# Fitting a minibinder to a Clostridium DUF4274 protein

A tryptophan in one of the target's helices touches both a methionine and a phenylalanine of the starting binder, and several aspartates border the site. The target is a DUF4274 domain-containing protein from Clostridium, and the minibinder has 71 residues. All structures and binding outcomes here come from computational prediction, not measurement.

Target sequence: MDDNYQWIRELLYDDISKLEEKINKINDPIALHIIACKYNWDDGFNIPKLIIENKNCDLGTASMIFYDADGYAFLNGNNEDESANLKEWFSFLSYLYGKIFNGEFVSKSIQYTPELTKVQIYKLKKVNPSIPGILLNGVVGIKVNEVGFGCN

Starting binder: MARPSMRQLRPLAEEFLDEAAESEPDDPDIFDNGRRRLIEEMNARGDPISDFLAYILILFALREYLQERDA

Here is the predicted structure of the unmutated complex.
Amino acid sequence: MDDNYQWIRELLYDDISKLEEKINKINDPIALHIIACKYNWDDGFNIPKLIIENKNCDLGTASMIFYDADGYAFLNGNNEDESANLKEWFSFLSYLYGKIFNGEFVSKSIQYTPELTKVQIYKLKKVNPSIPGILLNGVVGIKVNEVGFGCN
Amino acid sequence: MARPSMRQLRPLAEEFLDEAAESEPDDPDIFDNGRRRLIEEMNARGDPISDFLAYILILFALREYLQERDA
Repeated sequence: MDDNYQWIRELLYDDISKLEEKINKINDPIALHIIACKYNWDDGFNIPKLIIENKNCDLGTASMIFYDADGYAFLNGNNEDESANLKEWFSFLSYLYGKIFNGEFVSKSIQYTPELTKVQIYKLKKVNPSIPGILLNGVVGIKVNEVGFGCN
Repeated sequence: MARPSMRQLRPLAEEFLDEAAESEPDDPDIFDNGRRRLIEEMNARGDPISDFLAYILILFALREYLQERDA
């Protein structure tokens, strides 16, 4: 990690409630991206929601969060099970998808490329032609690929 | 220690579901067997996951398995 971002390591090791308090105060899109990249999804959807609601959250970060939360399952129509176990997940993905669809991310400087095959992209487009192209082909931007963080 | 995302854990969930289905294809407990294996593996790695997250991941693996079987 760049020395300018070493403080994120300490923040990520803190109690989850302290992280929740600090997300709203972060103004740096790259910091938000690194936090999202290192996030432990066993901790639920509250921190990811705070990240995407931060006005400085980048479109590339939003796309990464979408796929890290298994947005492929959302796009592939696996959403018809109405069990309570899936409601929180579906609510989060629907909310994030809507923000991306409606162009709500002003910051658009961070690169993210979904791990989708051409066959997967073709099938998704066939079922739902309205999927934003950036969720299929990726977001052009700078690579946040600092040593030791694995943000790919 | 990097924490895997749901996307990164899905292939592991698929592996254990496929393993359960292959061993006992007519077993009504394929879902539960796959979920147990995922939890056991993550415990063995020192990176335990919640019952909630394991449930979601194995459910996605099961849906993919059924779609591929019926395709």

Each trial makes replacements in the binder and is compared with the parent sequence, the best design so far.

## The aspartates and the hydrophobic patch

Problem 1. What does S50→T/L53→F do?

Solution. It is predicted to diminish binding. Binder loop residue S50 hydrogen-bonds to target D42 through both backbone and side chain, while L53 in helix 3 rests against the same aspartate. The variant has no reliable pose. Threonine's extra methyl may crowd those bonds, but either replacement could be responsible.

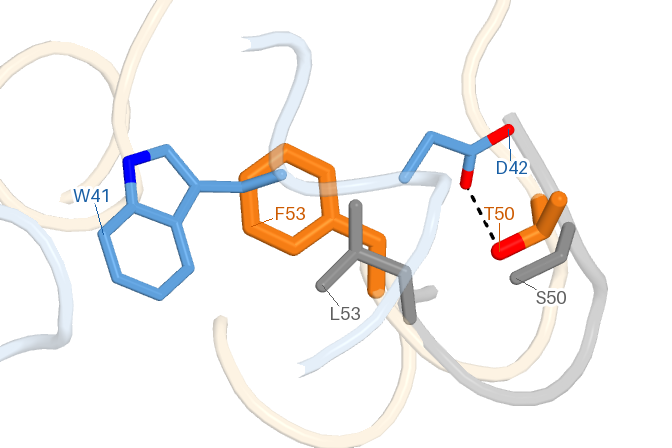
S50→T/L53→F near target W41 and D42, with old side chains gray, new ones orange and target residues blue. Only one of the repeated predictions is pictured each time, with dashes for its possible hydrogen bonds; the text follows the consensus of the predictions, so the two can differ.

Problem 2. How does S5→I/R7→E fare?

Solution. The calculation disfavors it. Binder S5, just before helix 1, touches target D68, and R7, within that helix, forms salt bridges with target D68 and E115. No clear pose emerges, plausibly because glutamate repels those acids.

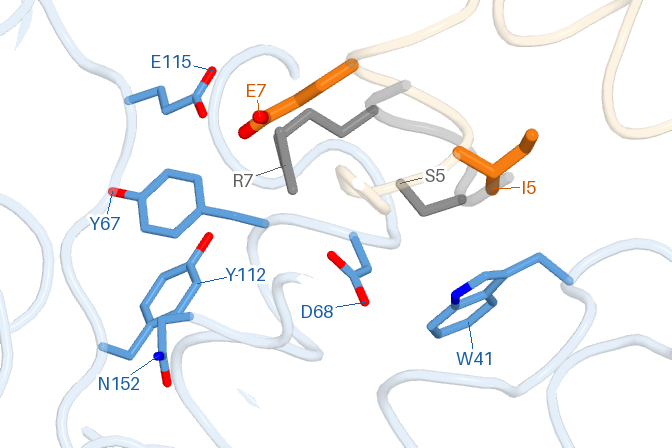
S5→I/R7→E near target Y67, D68 and E115.

Problem 3. What follows from F60→Y/R63→Q in helix 3?

Solution. The predicted effect is negative. Binder F60 sits against target D70, A73, L86 and W89, whereas R63 only grazes the surface. The variant's placement is uncertain, but burying a tyrosine hydroxyl in this largely nonpolar patch could be costly.

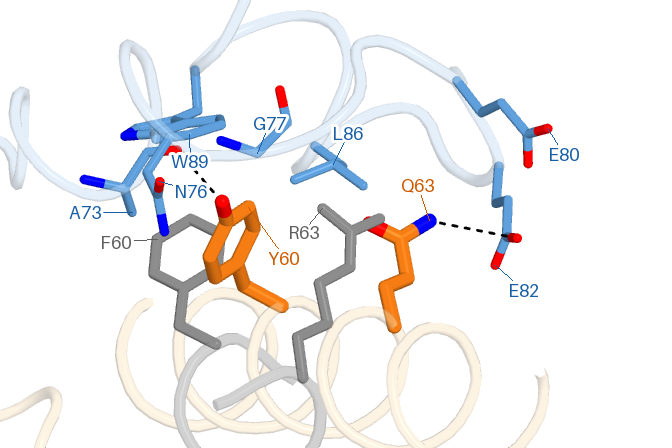
F60→Y/R63→Q near target A73, L86 and W89.

Problem 4. What about R7→Y/F60→S?

Solution. The modelled interaction gets weaker, with no dependable pose. Tyrosine cannot reproduce binder R7's salt bridges, and serine is probably too small and polar to cover target L86 and W89.

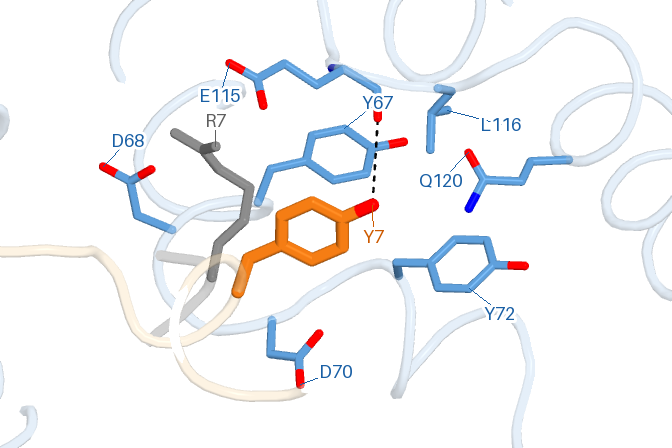
R7→Y near target Y67, D68 and E115.

Problem 5. How do the loop replacements A2→E/I49→K perform?

Solution. They are predicted to diminish binding. Binder A2 only brushes target K38, as binder I49 does target D42. Such slight contacts do not explain why the variant cannot be placed reliably.

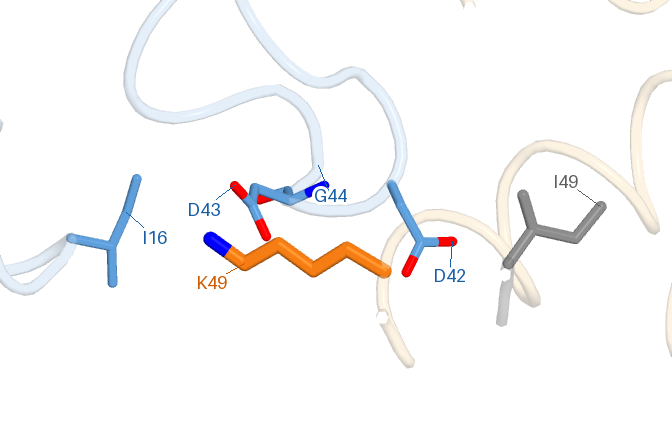
I49→K, overlaid on the parent's pose, near target D42 and D43.

Problem 6. What happens with M6→H/R7→M?

Solution. The pair is disfavored by the calculation. Binder M6, in helix 1, nestles among target W41, F45, A69 and W89, and the backbones of both M6 and R7 hydrogen-bond to that of target D68. The variant's pose is unresolved. Rigid, polar histidine may suit this pocket less well than flexible methionine.

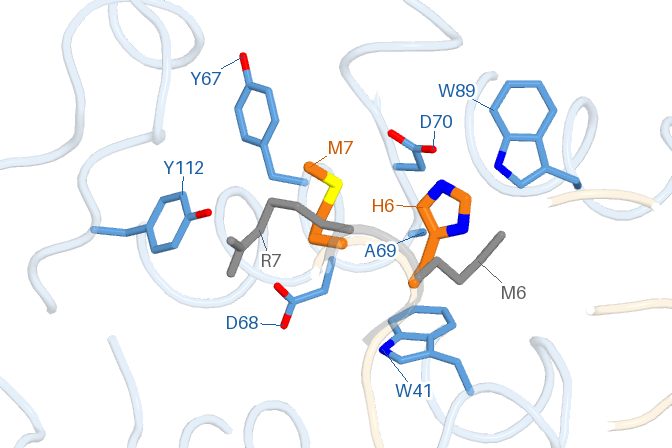
M6→H/R7→M, overlaid on the parent's pose, near target W41, D68 and W89.

Problem 7. Does R3→K/I49→S make a difference?

Solution. Yes, the predicted effect is negative. Binder loop residue R3 leans on target N40, and binder I49 hardly reaches the target. Lysine preserves the charge, and with no trustworthy new pose the cause remains unclear.

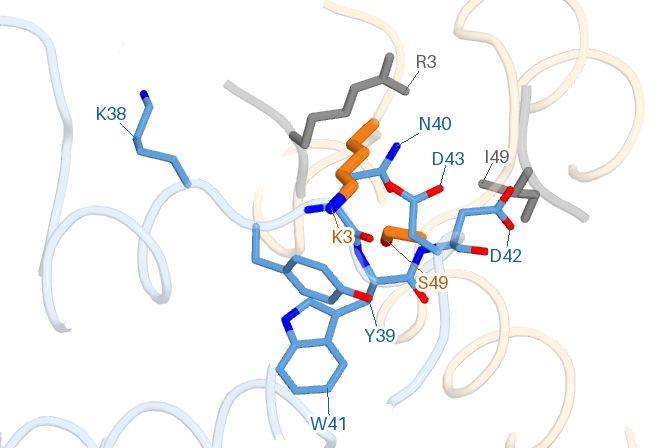
R3→K/I49→S, overlaid on the parent's pose, near target N40 and D42.

Problem 8. What comes of M6→V/F60→K?

Solution. The modelled interaction weakens, and no convincing pose is found. Both original side chains touch target W89. Valine may fall short of it, while lysine would bring a charge into nonpolar surroundings.

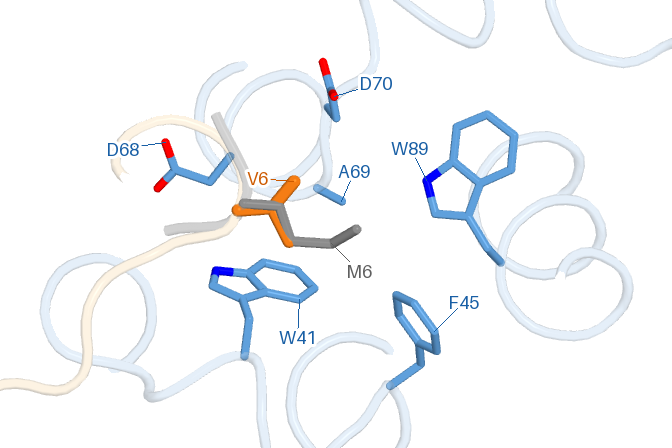
M6→V, overlaid on the parent's pose, near target W41, F45 and W89.

Problem 9. How does S5→T/M6→I compare?

Solution. It is disfavored by the calculation and lacks a settled pose. Both new side chains branch next to the backbone, which might disturb the close approach of binder S5 and M6 to target D68.

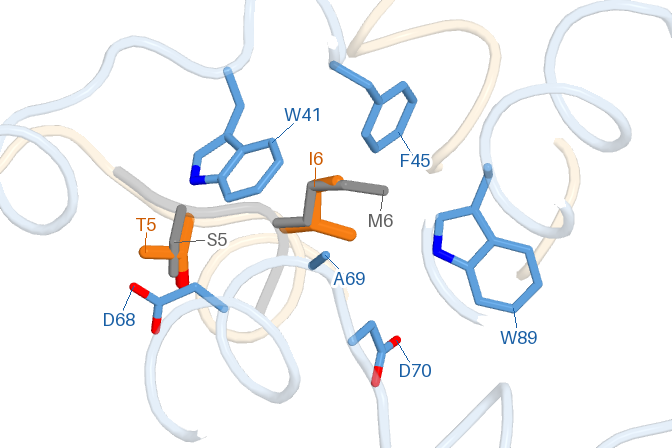
S5→T/M6→I near target W41, F45 and D68.

## Helices 1 and 3 around the target's tryptophans

Problem 10. What does L53→F/F60→L do?

Solution. It is predicted to boost binding greatly, and this variant becomes the parent sequence. Binder F53 keeps the contact with target D42 and adds target W41. Binder L60 stays on target L86 and W89 but leaves D70 and A73. Elsewhere, binder R10 gains packing against target D70, binder R63 reaches target W89, and binder E64 hydrogen-bonds to target N76, while binder F52 loses target F45 and N85.

A larger side chain at 53 and a smaller one at 60 may let helix 3 settle more closely. Neither earns sole credit, and L53→F was also part of the disfavored pair in trial 1.

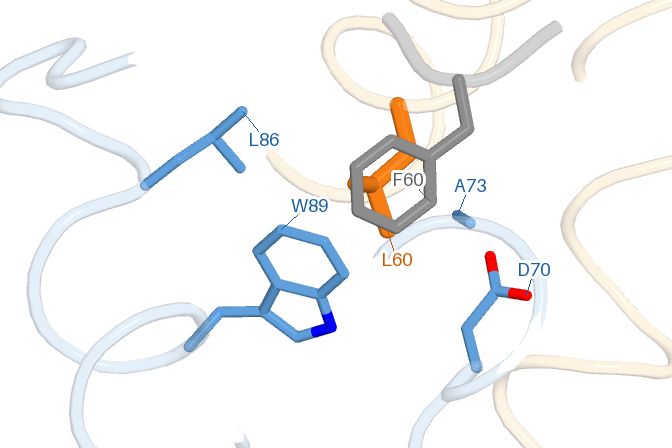
F60→L near target D70, A73, L86 and W89.

Problem 11. What is the effect of M6→I/F16→L?

Solution. The modelled interaction gets much weaker. Binder I6 keeps most of methionine's contacts but trades target W89 for D70. Binder I56 loses its packing against target N85 and L86, and binder E64 its bond to target N76. Position 16, in helix 1, has no steady target contact in either form, so isoleucine's shorter reach is a plausible cause, though F16→L could affect the fold.

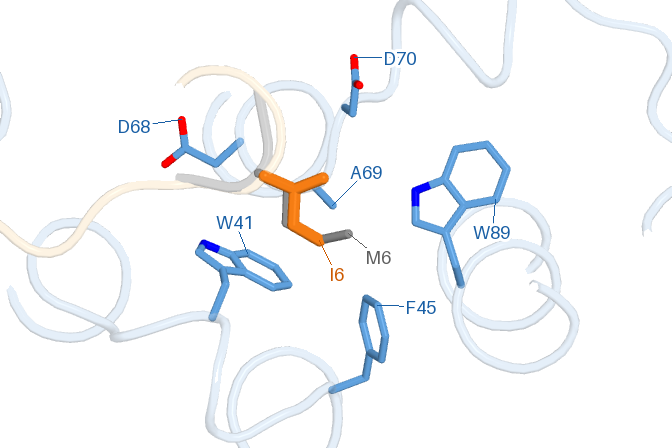
M6→I near target W41, D70 and W89.

Problem 12. How does R7→M/P48→D fare?

Solution. Predicted binding is about unchanged, so the parent sequence stays. Binder M7 gives up the salt bridge to target E115, but keeps target Y67 and the backbone bond to D68, and adds packing against target D70 and Y72. Binder R10 also gains target A73. Loop position 48 only skims target D42 either way. The new packing may offset the lost charge, which hints that histidine was the difficulty in trial 6, albeit in a different parent.

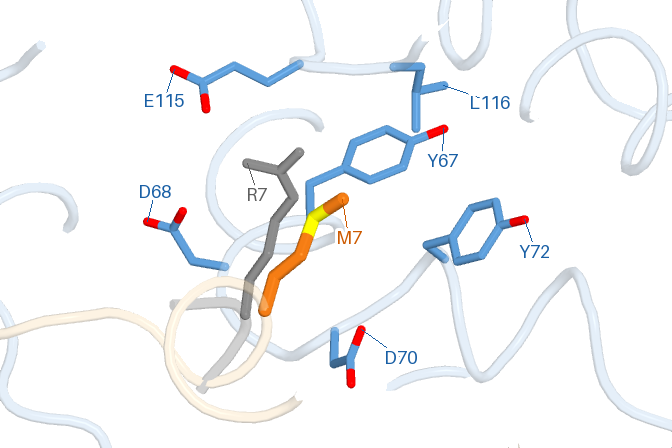
R7→M near target Y67, D70, Y72 and E115.

Problem 13. What follows from S5→Y/M6→L?

Solution. The predicted effect is strongly negative, with no credible pose. Tyrosine may be too bulky beside target D68, or branched leucine may fit the aromatic pocket less well than methionine.

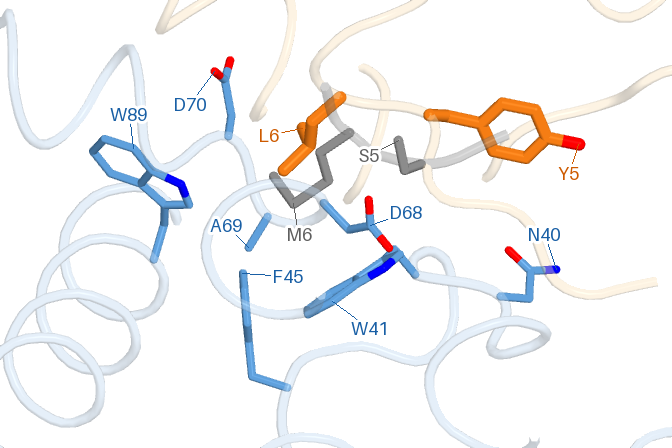
S5→Y/M6→L near target W41, D68 and W89.

## The rim of the site

Problem 14. What happens with A2→I/R63→D?

Solution. The calculation strongly disfavors it. In this parent, binder R63 lies against target W89 and hydrogen-bonds to the backbone of target A73. Aspartate does neither, merely grazing target G77 and N78. Binder I56 also loses target L86, though binder F52 regains target N85. Position 2 remains marginal, so losing arginine's reach and hydrogen-bond donors is the likelier cause.

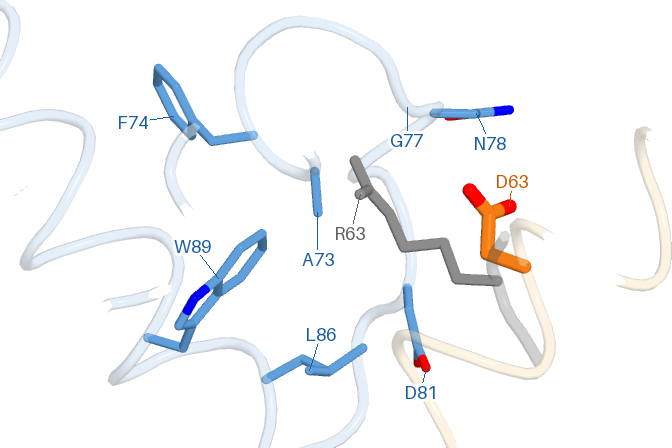
R63→D near target A73, G77, N78 and W89.

Problem 15. What about S5→N/I56→L?

Solution. The predicted effect is roughly neutral, and neither replacement is kept. Binder N5 still touches target D68 and adds a hydrogen bond to it. In helix 3, position 56 shifts from target N85 and L86 to F45. Both changes may be tolerated, or their effects may cancel.

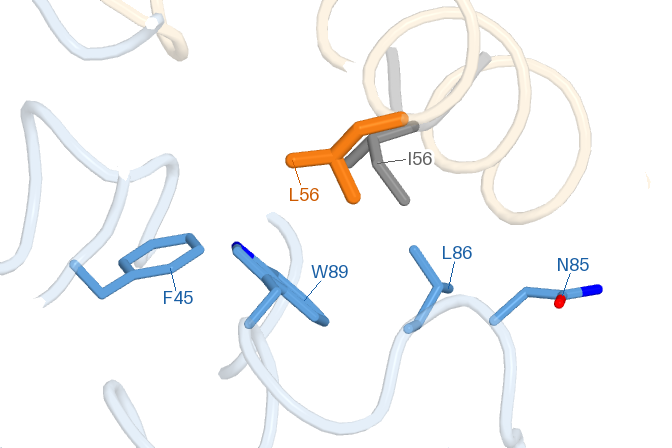
I56→L near target F45, N85 and L86.

Problem 16. How does S50→V/I56→V perform?

Solution. It is predicted to diminish binding sharply, leaving the pose in doubt. Valine lacks the hydroxyl that binder S50 offers target D42, and at 56 it shortens the side chain facing target N85 and L86. Together with trial 1, this suggests that position 50 prefers serine, although neither trial isolates it.

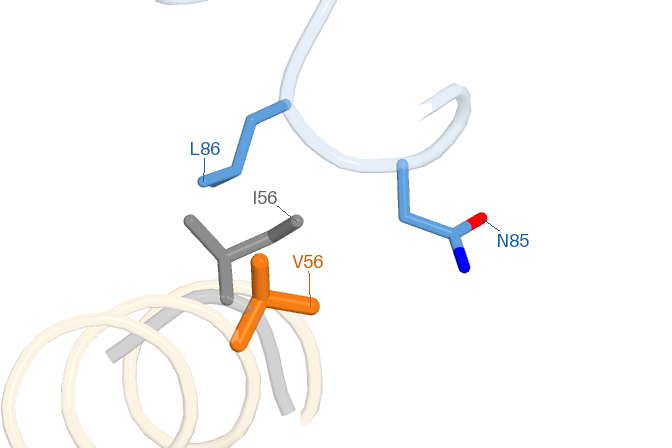
I56→V, overlaid on the parent's pose, near target N85 and L86.

Problem 17. What does M1→R/P4→L do in the N-terminal loop?

Solution. The modelled interaction gets stronger, and both replacements join the parent sequence. Neither original residue has a steady target contact. Now both positions rest against target N40, binder R1 forms a salt bridge with target D43, and binder L4 makes a backbone-to-backbone hydrogen bond with target W41. Binder A2 gains a backbone bond to target N40, while binder R3 moves from there to target C37. Arginine complements the acidic surface, and removing proline frees a backbone NH, so both may contribute.

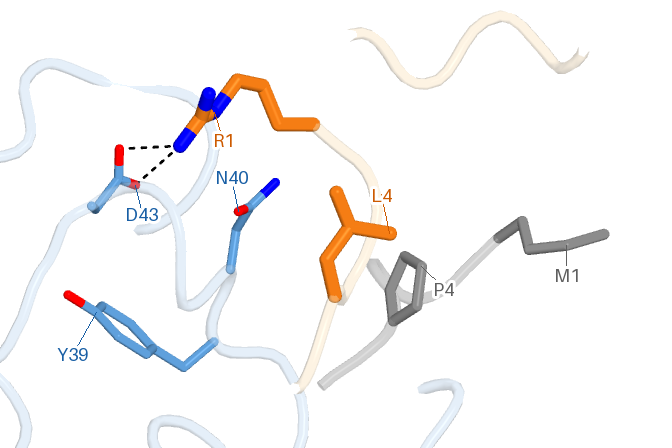
M1→R/P4→L near target Y39, N40 and D43, with the earlier binder overlaid on the new pose.

## The whole interface

The best design carries M1→R/P4→L/L53→F/F60→L and is predicted to bind far better than the start.

Final binder: RARLSMRQLRPLAEEFLDEAAESEPDDPDIFDNGRRRLIEEMNARGDPISDFFAYILILLALREYLQERDA

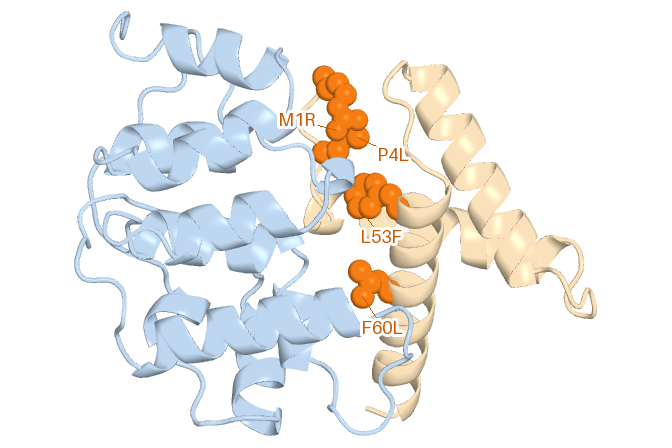
The final complex, with the target pale blue, the binder pale orange and side chains that differ from the start as orange spheres.

The predictions favor a closely fitted hydrophobic center: binder M6 among target W41, F45, A69 and W89, with aromatic F53 on target W41 and the smaller L60 on target L86 and W89. Around it they favor polar partners: binder S50 for target D42, binder E64 for target N76, and a long R63 reaching target A73, E82 and W89. Binder arginines at 1, 3, 7 and 10 meet the target's acids, and a proline-free N-terminal loop bonds along target C37, N40 and W41. Methionine at 7, asparagine at 5 and leucine at 56 appear tolerated.

Because the replacements come in pairs, the cautions are inferences. The predictions argue against branched or polar residues at binder position 6, polar or charged ones at 60, acids at 7 or 63, and threonine or valine at 50.